Interviewer: What is the target, and where does the binder sit?

Designer: It is a PEP-utilising enzyme mobile domain-containing protein from candidate phyla bacteria, possibly just one domain of it. The site spans two helical stretches and a loop. All structures and outcomes here are computed predictions, not assay results.

Interviewer: The target sequence is: MQQIKGFAGSQGSVTDIARVLLDINEIGKFEAGNILVTVSTSPQWTPIMRLASAIVTDIGGSLSHAAIVSREFGIPAVVGTKKATKTIKDGQKITVDGSKGIVYLS

The starting design, an 86-residue minibinder, is: SEKQVEAARKVFREIMDDPTEIGYFLHYVVNQPMETARRVLEMMKEEADDPLLREMVDEMLKEGMESKEKLKRKMKELYEEWKRSQ

The predicted pose of the binder on its target:
């Protein structure tokens, strides 16, 4: 099983469709329930984070916006993967294990 | 889809008292397919407690649904005007 390692941002595990968004102008392709895969998050991302089933970021640690907000929302998150946006294909089904800080590619 | 609108309803209920969050939410909404955008805006009109917010959304529905470009332009104009009144 191929996997991407990062930091445990927010506990929980979910399997769903990834949407890779490189900047906020791409938010139109995101649908509720998708897994958000992005470089980092900031306050303008918060509404789609509320809609996401999980969050995966390239940069950030346990105190990043992505990790803190994901914990507040109860959404699994793996942060600081360095390469998630370059490795995960848009539309790919992935499993995010926010407790272990691991993303499994199917 | 009905699932998309219900998810948006839950989000809107959580943020509708925060003018900044409303702006971010509207940016997401106007970037959806027009049918989805219409349905979410209609839900916002139903759910909003603030009469000025309802009026803003109603005007977007009446004047902005001709195209995505016009919806985005109307959203920016009306949101900035509404936010200044907050």
């Amino acid at each position: 099983m191929q996997q991407i390692k990062g930091f445990a941002g927010s506990q929980g595990s979910v399997t769903d469709i990834a949407r890779v968004l490189l900047d906020i102008n791409e938010i139109g392709k995101f649908e509720a329930g998708n897994i958000l895969v992005t470089v980092s998050t900031s306050p303008q991302w918060t509404p789609i984070m509320r809609l996401a089933s999980a969050i995966v970021t390239d940069i950030g640690g346990s105190l990043s916006h992505a990790a803190i907000v994901s914990r507040e929302f109860g959404i699994p998150a793996v942060v600081g993967t360095k390469k998630a946006t370059k490795t995960i294909k848009d539309g790919q089904k992935i499993t995010v294990d926010g407790s272990k800080g691991i993303v499994y590619l199917s | 889809s009905e699932k998309q609108v219900e998810a948006a309803r839950k989000v809107f209920r959580e943020i509708m008292d925060d003018p900044t969050e409303i702006g971010y939410f509207l940016h997401y909404v106007v970037n959806q397919p027009m049918e989805t955008a219409r349905r979410v805006l209609e839900m916002m009109k139903e759910e909003a407690d603030d009469p000025l917010l309802r009026e803003m959304v109603d005007e977007m529905l009446k004047e902005g649904m001709e195209s995505k470009e016009k919806l985005k332009r109307k959203m920016k104009e009306l949101y900035e005007e509404w936010k200044r009144s907050q």

Each trial is compared with the parent, the best design so far. What does F25D, in the binder's second helix, do?

Designer: The modelled interface deteriorates sharply. Binder Phe25 only grazes target Pro47, yet with aspartate there is no reliable pose. The ring may support the binder's own packing, or a charge may be unwelcome beside a nonpolar surface.

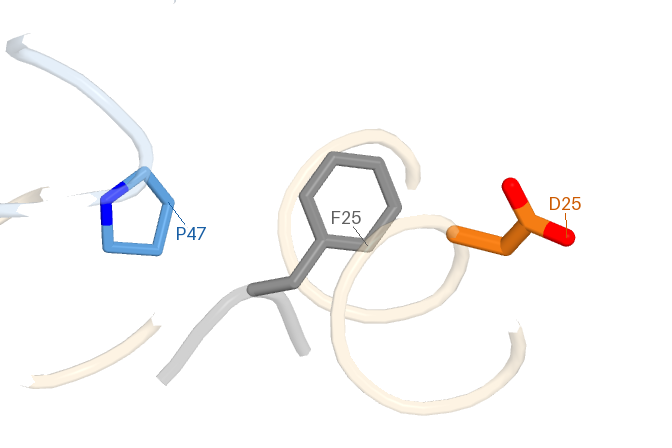
F25D on the parent's pose near target Pro47, with the old side chain gray, the new one orange and target residues blue. Only one of the repeated predictions is pictured each time, with dashes for its possible hydrogen bonds; some don't hold up in repeat predictions, and the text doesn't count them.

Interviewer: What about F25V, Y28W and N31V together?

Designer: They rank far lower, with no dependable pose. In the parent, binder Tyr28 lies against target Ile27, Ile48 and Leu51 and hydrogen-bonds to the backbone of Phe30, while binder Asn31 touches target Ile27. Tryptophan may fit poorly, but no single mutation can be blamed.

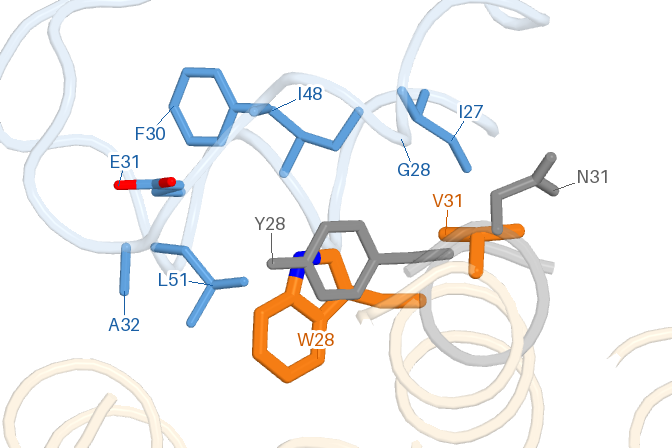
Y28W and N31V with target Ile27, Phe30, Ile48 and Leu51.

Interviewer: And Y28G alone?

Designer: Predicted affinity is much lower, and the binder finds no settled position. Glycine removes both the ring and its hydrogen-bonding hydroxyl, and it tends to destabilise helices.

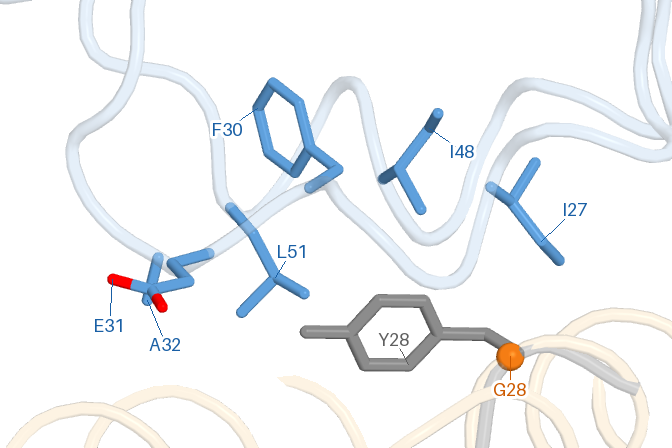
Y28G on the parent's pose, with target Ile27, Phe30, Ile48 and Leu51.

Interviewer: How does V11E, in the first helix, fare?

Designer: It ranks far below the parent, and its placement is uncertain. Binder Val11 rests against target Arg50 and Leu51. Glutamate might seem a partner for arginine, but this spot probably needs nonpolar contact with the leucine and the arginine's carbon chain.

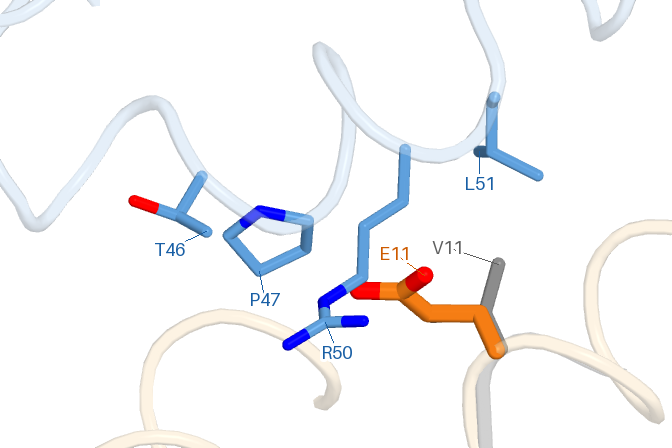
V11E on the parent's pose, with target Arg50 and Leu51.

Interviewer: What happens with A7F, H27Q and Y28L?

Designer: The modelled interface deteriorates badly, leaving no trustworthy pose. In the parent, binder Ala7 brushes target Ala32 and Leu51, and binder His27 brushes target Ile24 and Ile27. Leucine cannot make Tyr28's hydrogen bond, though the other mutations may also contribute.

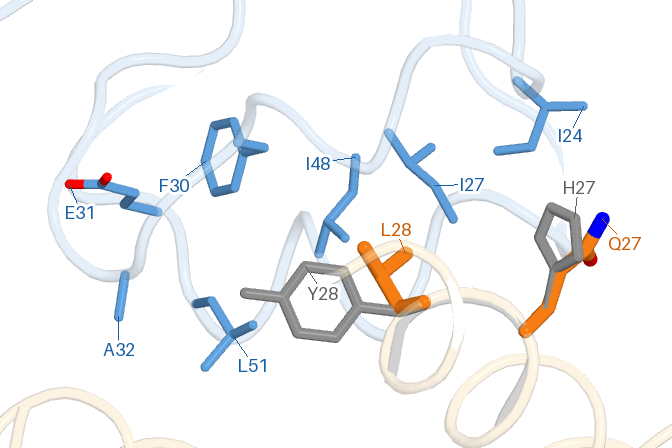
Y28L and H27Q on the parent's pose, with target Ile24, Ile27, Phe30 and Leu51.

Interviewer: And Q32M, in the loop after the second helix?

Designer: The ranking is essentially unchanged, so the parent stays. Binder Gln32 hydrogen-bonds to the backbone of target Gly28, which methionine only skims. Binder Tyr28 gains contact with target Gly28 and Pro47, and binder Asn31 with target Asn25. Meanwhile binder Gln4 lets go of target Ala32, and binder Ile15 of target Arg50. Gains and losses seem to cancel.

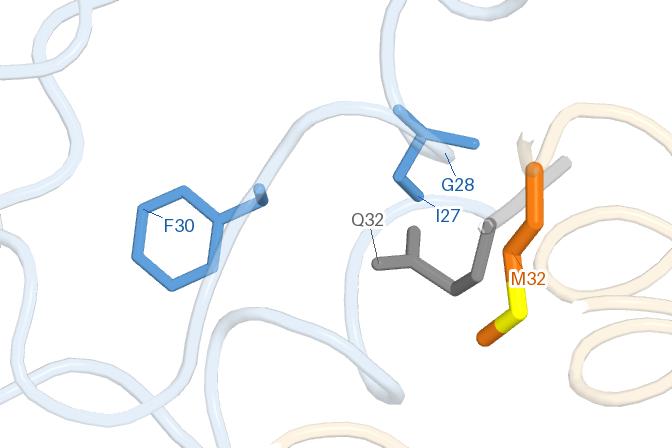
Q32M with target Ile27, Gly28 and Phe30.

Interviewer: What does Y28V do?

Designer: It is expected to reduce affinity greatly, and no clear pose emerges. Valine is hydrophobic, but probably too short to fill the tyrosine's place, and it has no hydroxyl.

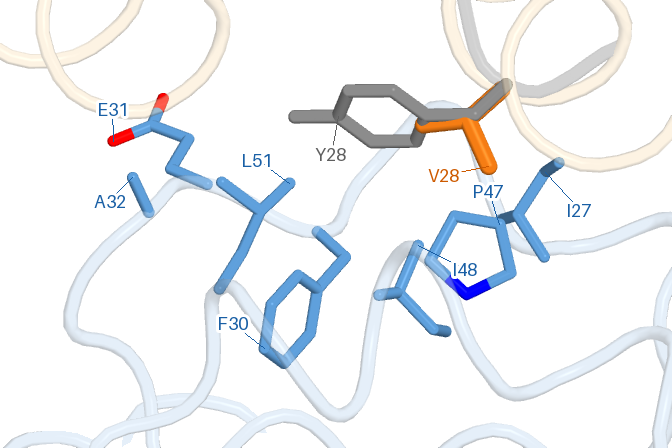
Y28V on the parent's pose, with target Ile27, Phe30, Ile48 and Leu51.

Interviewer: And Y28F?

Designer: It ranks lower, though less drastically. The ring still meets target Ile27, Ile48 and Leu51, but the hydrogen bond to Phe30 goes, as does binder Gln32's bond to target Gly28. This suggests that the ring holds the pose and the hydroxyl strengthens it.

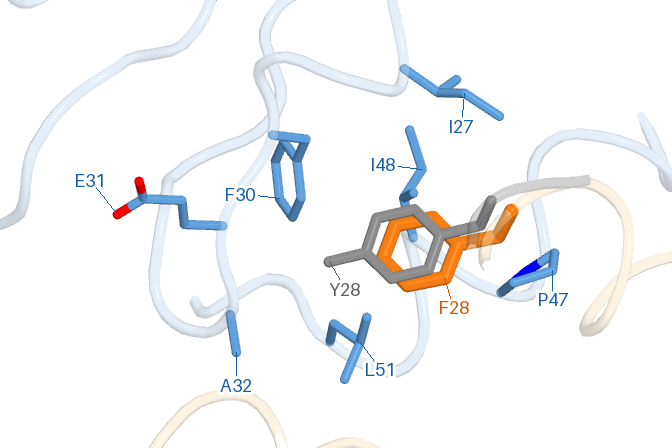
Y28F with target Ile27, Phe30, Ile48 and Leu51.

Interviewer: How about E14F, in the first helix?

Designer: Predicted affinity is lower. Binder Glu14 forms a salt bridge with target Arg50. Phenylalanine lies against that arginine without pairing its charge, and binder Ile15 loses touch with it too. The charge pair appears worth more than the ring.

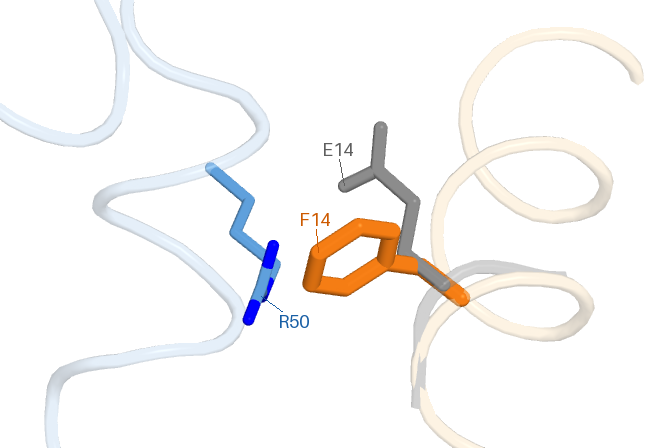
E14F beside target Arg50.

Interviewer: What does H27F, in the second helix, do?

Designer: The modelled interface improves, and this becomes the parent. Histidine only brushes target Ile24 and Ile27, whereas phenylalanine sits firmly against both. A larger, nonpolar ring plausibly suits these exposed isoleucines better.

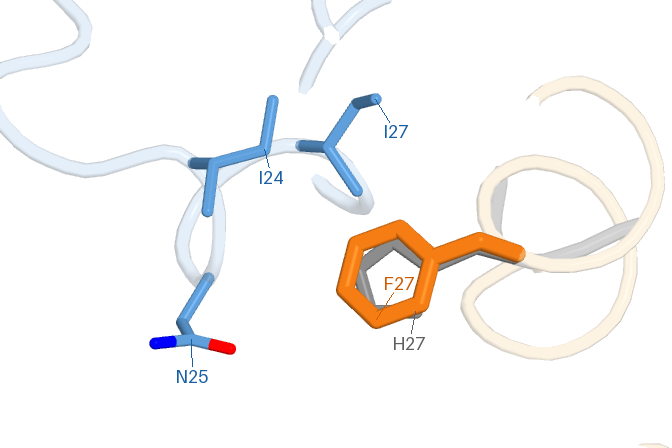
H27F with target Ile24, Asn25 and Ile27.

Interviewer: What about Q4F, Y24W and Q32R?

Designer: Together they rank much lower. Binder Gln4 contacts target Glu31 and Ala32 and hydrogen-bonds to the latter's backbone; phenylalanine loses that bond and only grazes those residues and Leu51. Binder Trp24 keeps the tyrosine's contacts with target Pro43, Gln44 and Pro47. Binder Arg32 bonds to the backbone of target Gly28 and Phe30 and forms a salt bridge with Glu31. Losing Gln4 may outweigh those additions, but its effect is not isolated.

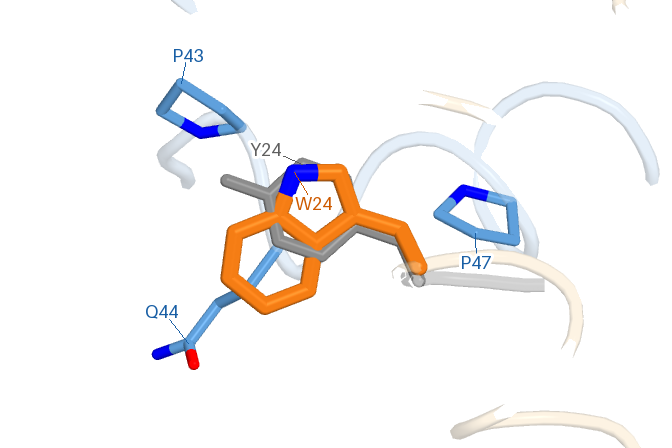
Y24W with target Pro43, Gln44 and Pro47.

Interviewer: And Q4E, Y24A and F27A?

Designer: Predicted affinity is far lower, with no reliable pose. The alanines remove the rings covering the target's prolines and isoleucines, and binder Glu4 would put a negative charge near target Glu31. Any of these could contribute.

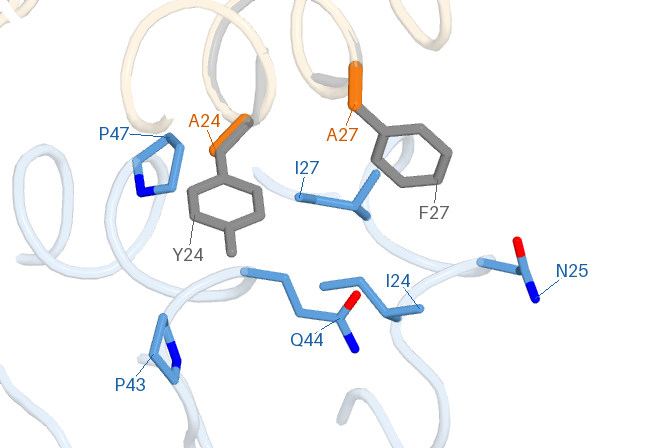
Y24A and F27A on the parent's pose, with target Ile24, Ile27, Pro43 and Pro47.

Interviewer: How does A8N, in the first helix, fare?

Designer: It ranks higher and is carried forward. Binder Ala8 lightly touches target Leu51, while asparagine makes no lasting target contact. Elsewhere, binder Tyr28 gains contact with target Gly28 and Pro47, and binder Gln32 now rests against target Gly28 instead of hydrogen-bonding to it. The binder may settle a little differently, but the contacts give no direct explanation.

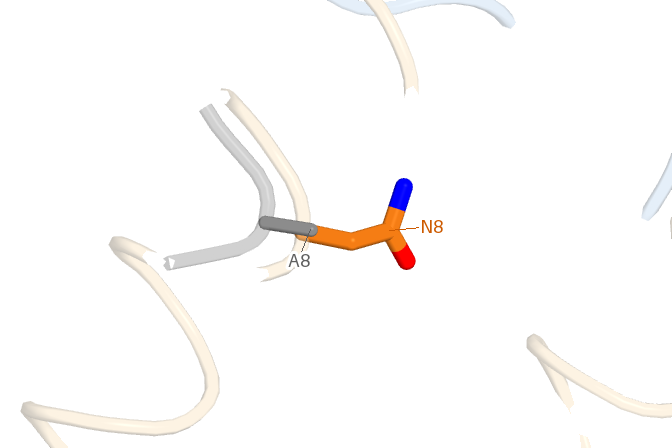
A8N, with no target residue close enough to be drawn.

Interviewer: What happens with F27L?

Designer: The modelled interface deteriorates greatly. Leucine only skims target Ile24 and Ile27, much as histidine does. Being hydrophobic is apparently not enough; phenylalanine's reach and broad face seem to matter.

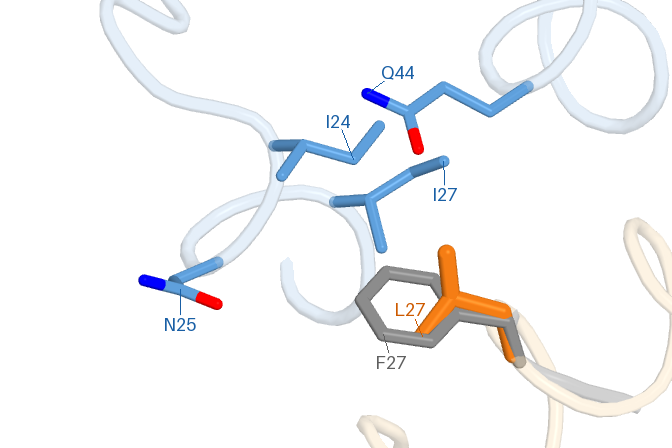
F27L with target Ile24, Ile27 and Gln44.

Interviewer: And Q4H, F25Q and F27Q?

Designer: They are expected to reduce affinity severely, and the pose becomes uncertain. Polar side chains replace the binder's rings beside target Pro47, Ile24 and Ile27, and histidine may not reproduce Gln4's bond to target Ala32. Their shares cannot be separated.

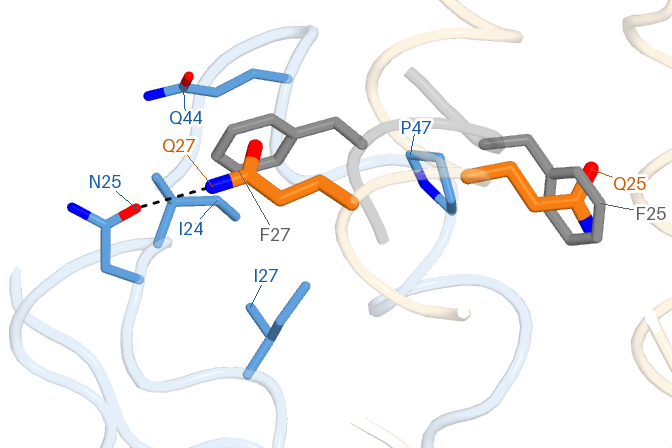
F27Q and F25Q with target Ile24, Ile27 and Pro47.

Interviewer: What about Q32M with K70L and M75F?

Designer: Predicted affinity is higher, and all three enter the parent. Binder Met32 touches target Gly28 more lightly than glutamine does, while binder Phe27 gains contact with target Gln44. Positions 70 and 75, in the binder's fifth helix, have no stable target contact before or after, so they might act through its fold. Q32M alone is neutral in an earlier parent, and no mutation here can take sole credit.

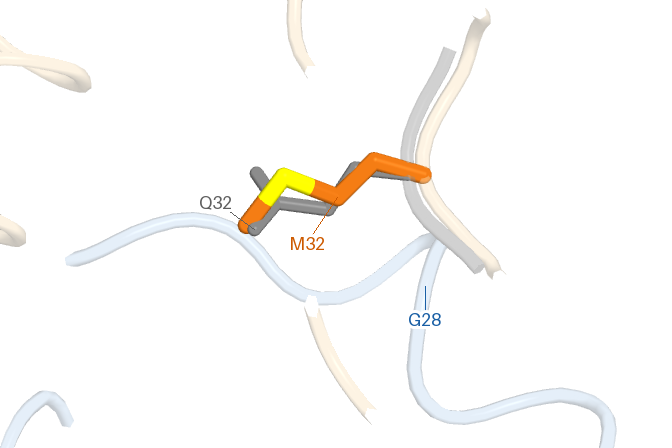
Q32M beside target Gly28.

Interviewer: And E21L, Y24V and N31S, all in the second helix?

Designer: This variant ranks far lower and has no dependable pose. In the parent, binder Glu21 hydrogen-bonds to target Thr46, which leucine's side chain cannot do. Valine offers less surface to target Pro43, Gln44 and Pro47, and serine has less reach toward target Ile27. Which loss matters most is unresolved.

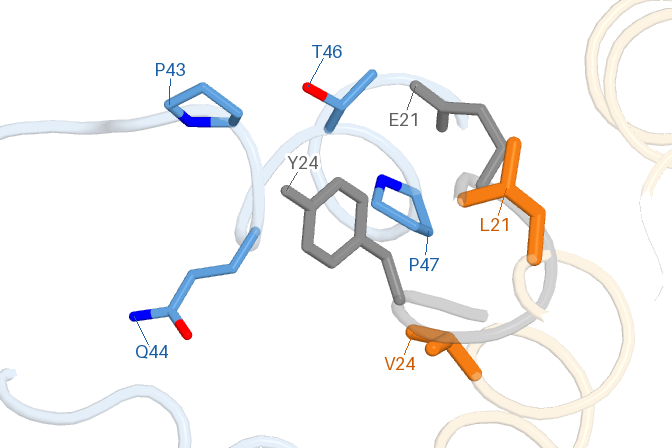
Y24V and E21L with target Pro43, Gln44, Thr46 and Pro47.

Interviewer: What does Y28I do?

Designer: Predicted affinity is much lower. Isoleucine keeps contact with target Ile27, Pro47 and Ile48, but loses Gly28, Leu51 and the hydrogen bond to Phe30. Binder Phe27 also parts from target Gln44. A branched side chain seems unable to span what tyrosine covers.

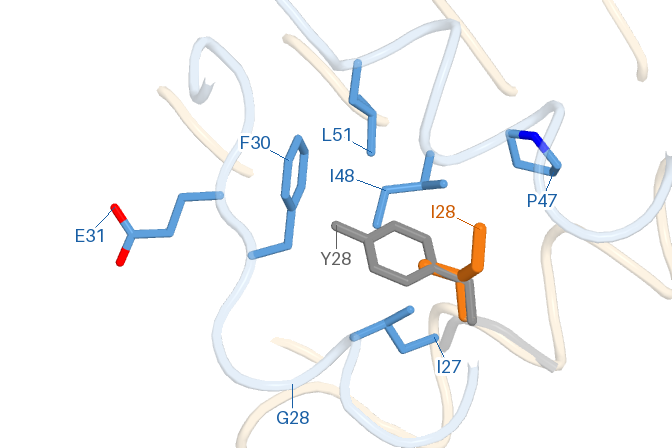
Y28I with target Ile27, Phe30, Pro47, Ile48 and Leu51.

Interviewer: And A7F alone?

Designer: The modelled interface deteriorates markedly. Binder Ala7 brushes target Ala32 and Leu51, while phenylalanine presses against Ala32 and leaves Leu51. The contacts hardly explain so large a drop, though the ring may crowd a tight space.

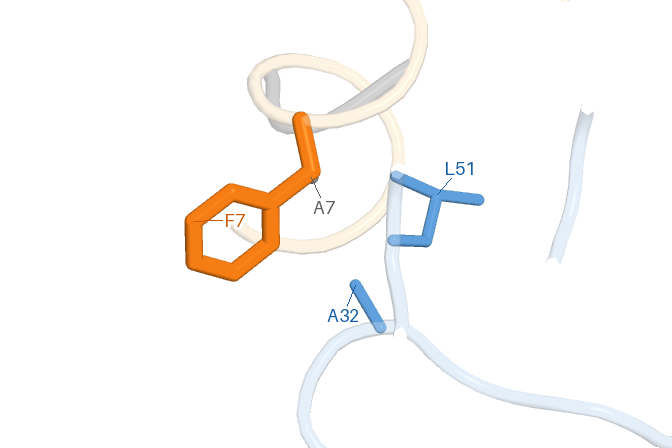
A7F with target Ala32 and Leu51.

Interviewer: Which design is best overall?

Designer: The one carrying A8N, H27F, Q32M, K70L and M75F. It ranks far higher than the start, and its interface is predicted with confidence.

Its sequence is: SEKQVEANRKVFREIMDDPTEIGYFLFYVVNMPMETARRVLEMMKEEADDPLLREMVDEMLKEGMESKELLKRKFKELYEEWKRSQ

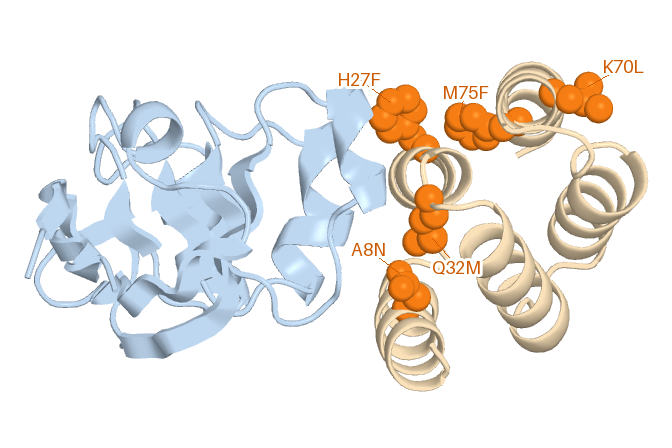
The final complex, with the target pale blue, the binder pale orange and side chains that differ from the start as orange spheres.

Interviewer: So what does this target want from a binder?

Designer: The predictions favor aromatic rings on the second helix. Binder Tyr28 covers the patch around target Ile27, Ile48 and Leu51 and hydrogen-bonds to the Phe30 backbone, and no substitute tried matches it. Binder Phe27 suits target Ile24 and Ile27 better than histidine or leucine. On the first helix, they favor nonpolar Val11 against target Arg50 and Leu51, and acidic Glu14 paired with Arg50.

The best model also keeps binder Tyr24 over the target's prolines, Ile15 and Asn31 in supporting contacts, and hydrogen bonds from binder Gln4 and Glu21 to target Ala32 and Thr46, though none of these is tested alone. The predictions argue against negative charge at binder positions 11 and 25, a bulky ring at 7, and smaller side chains at 27 and 28.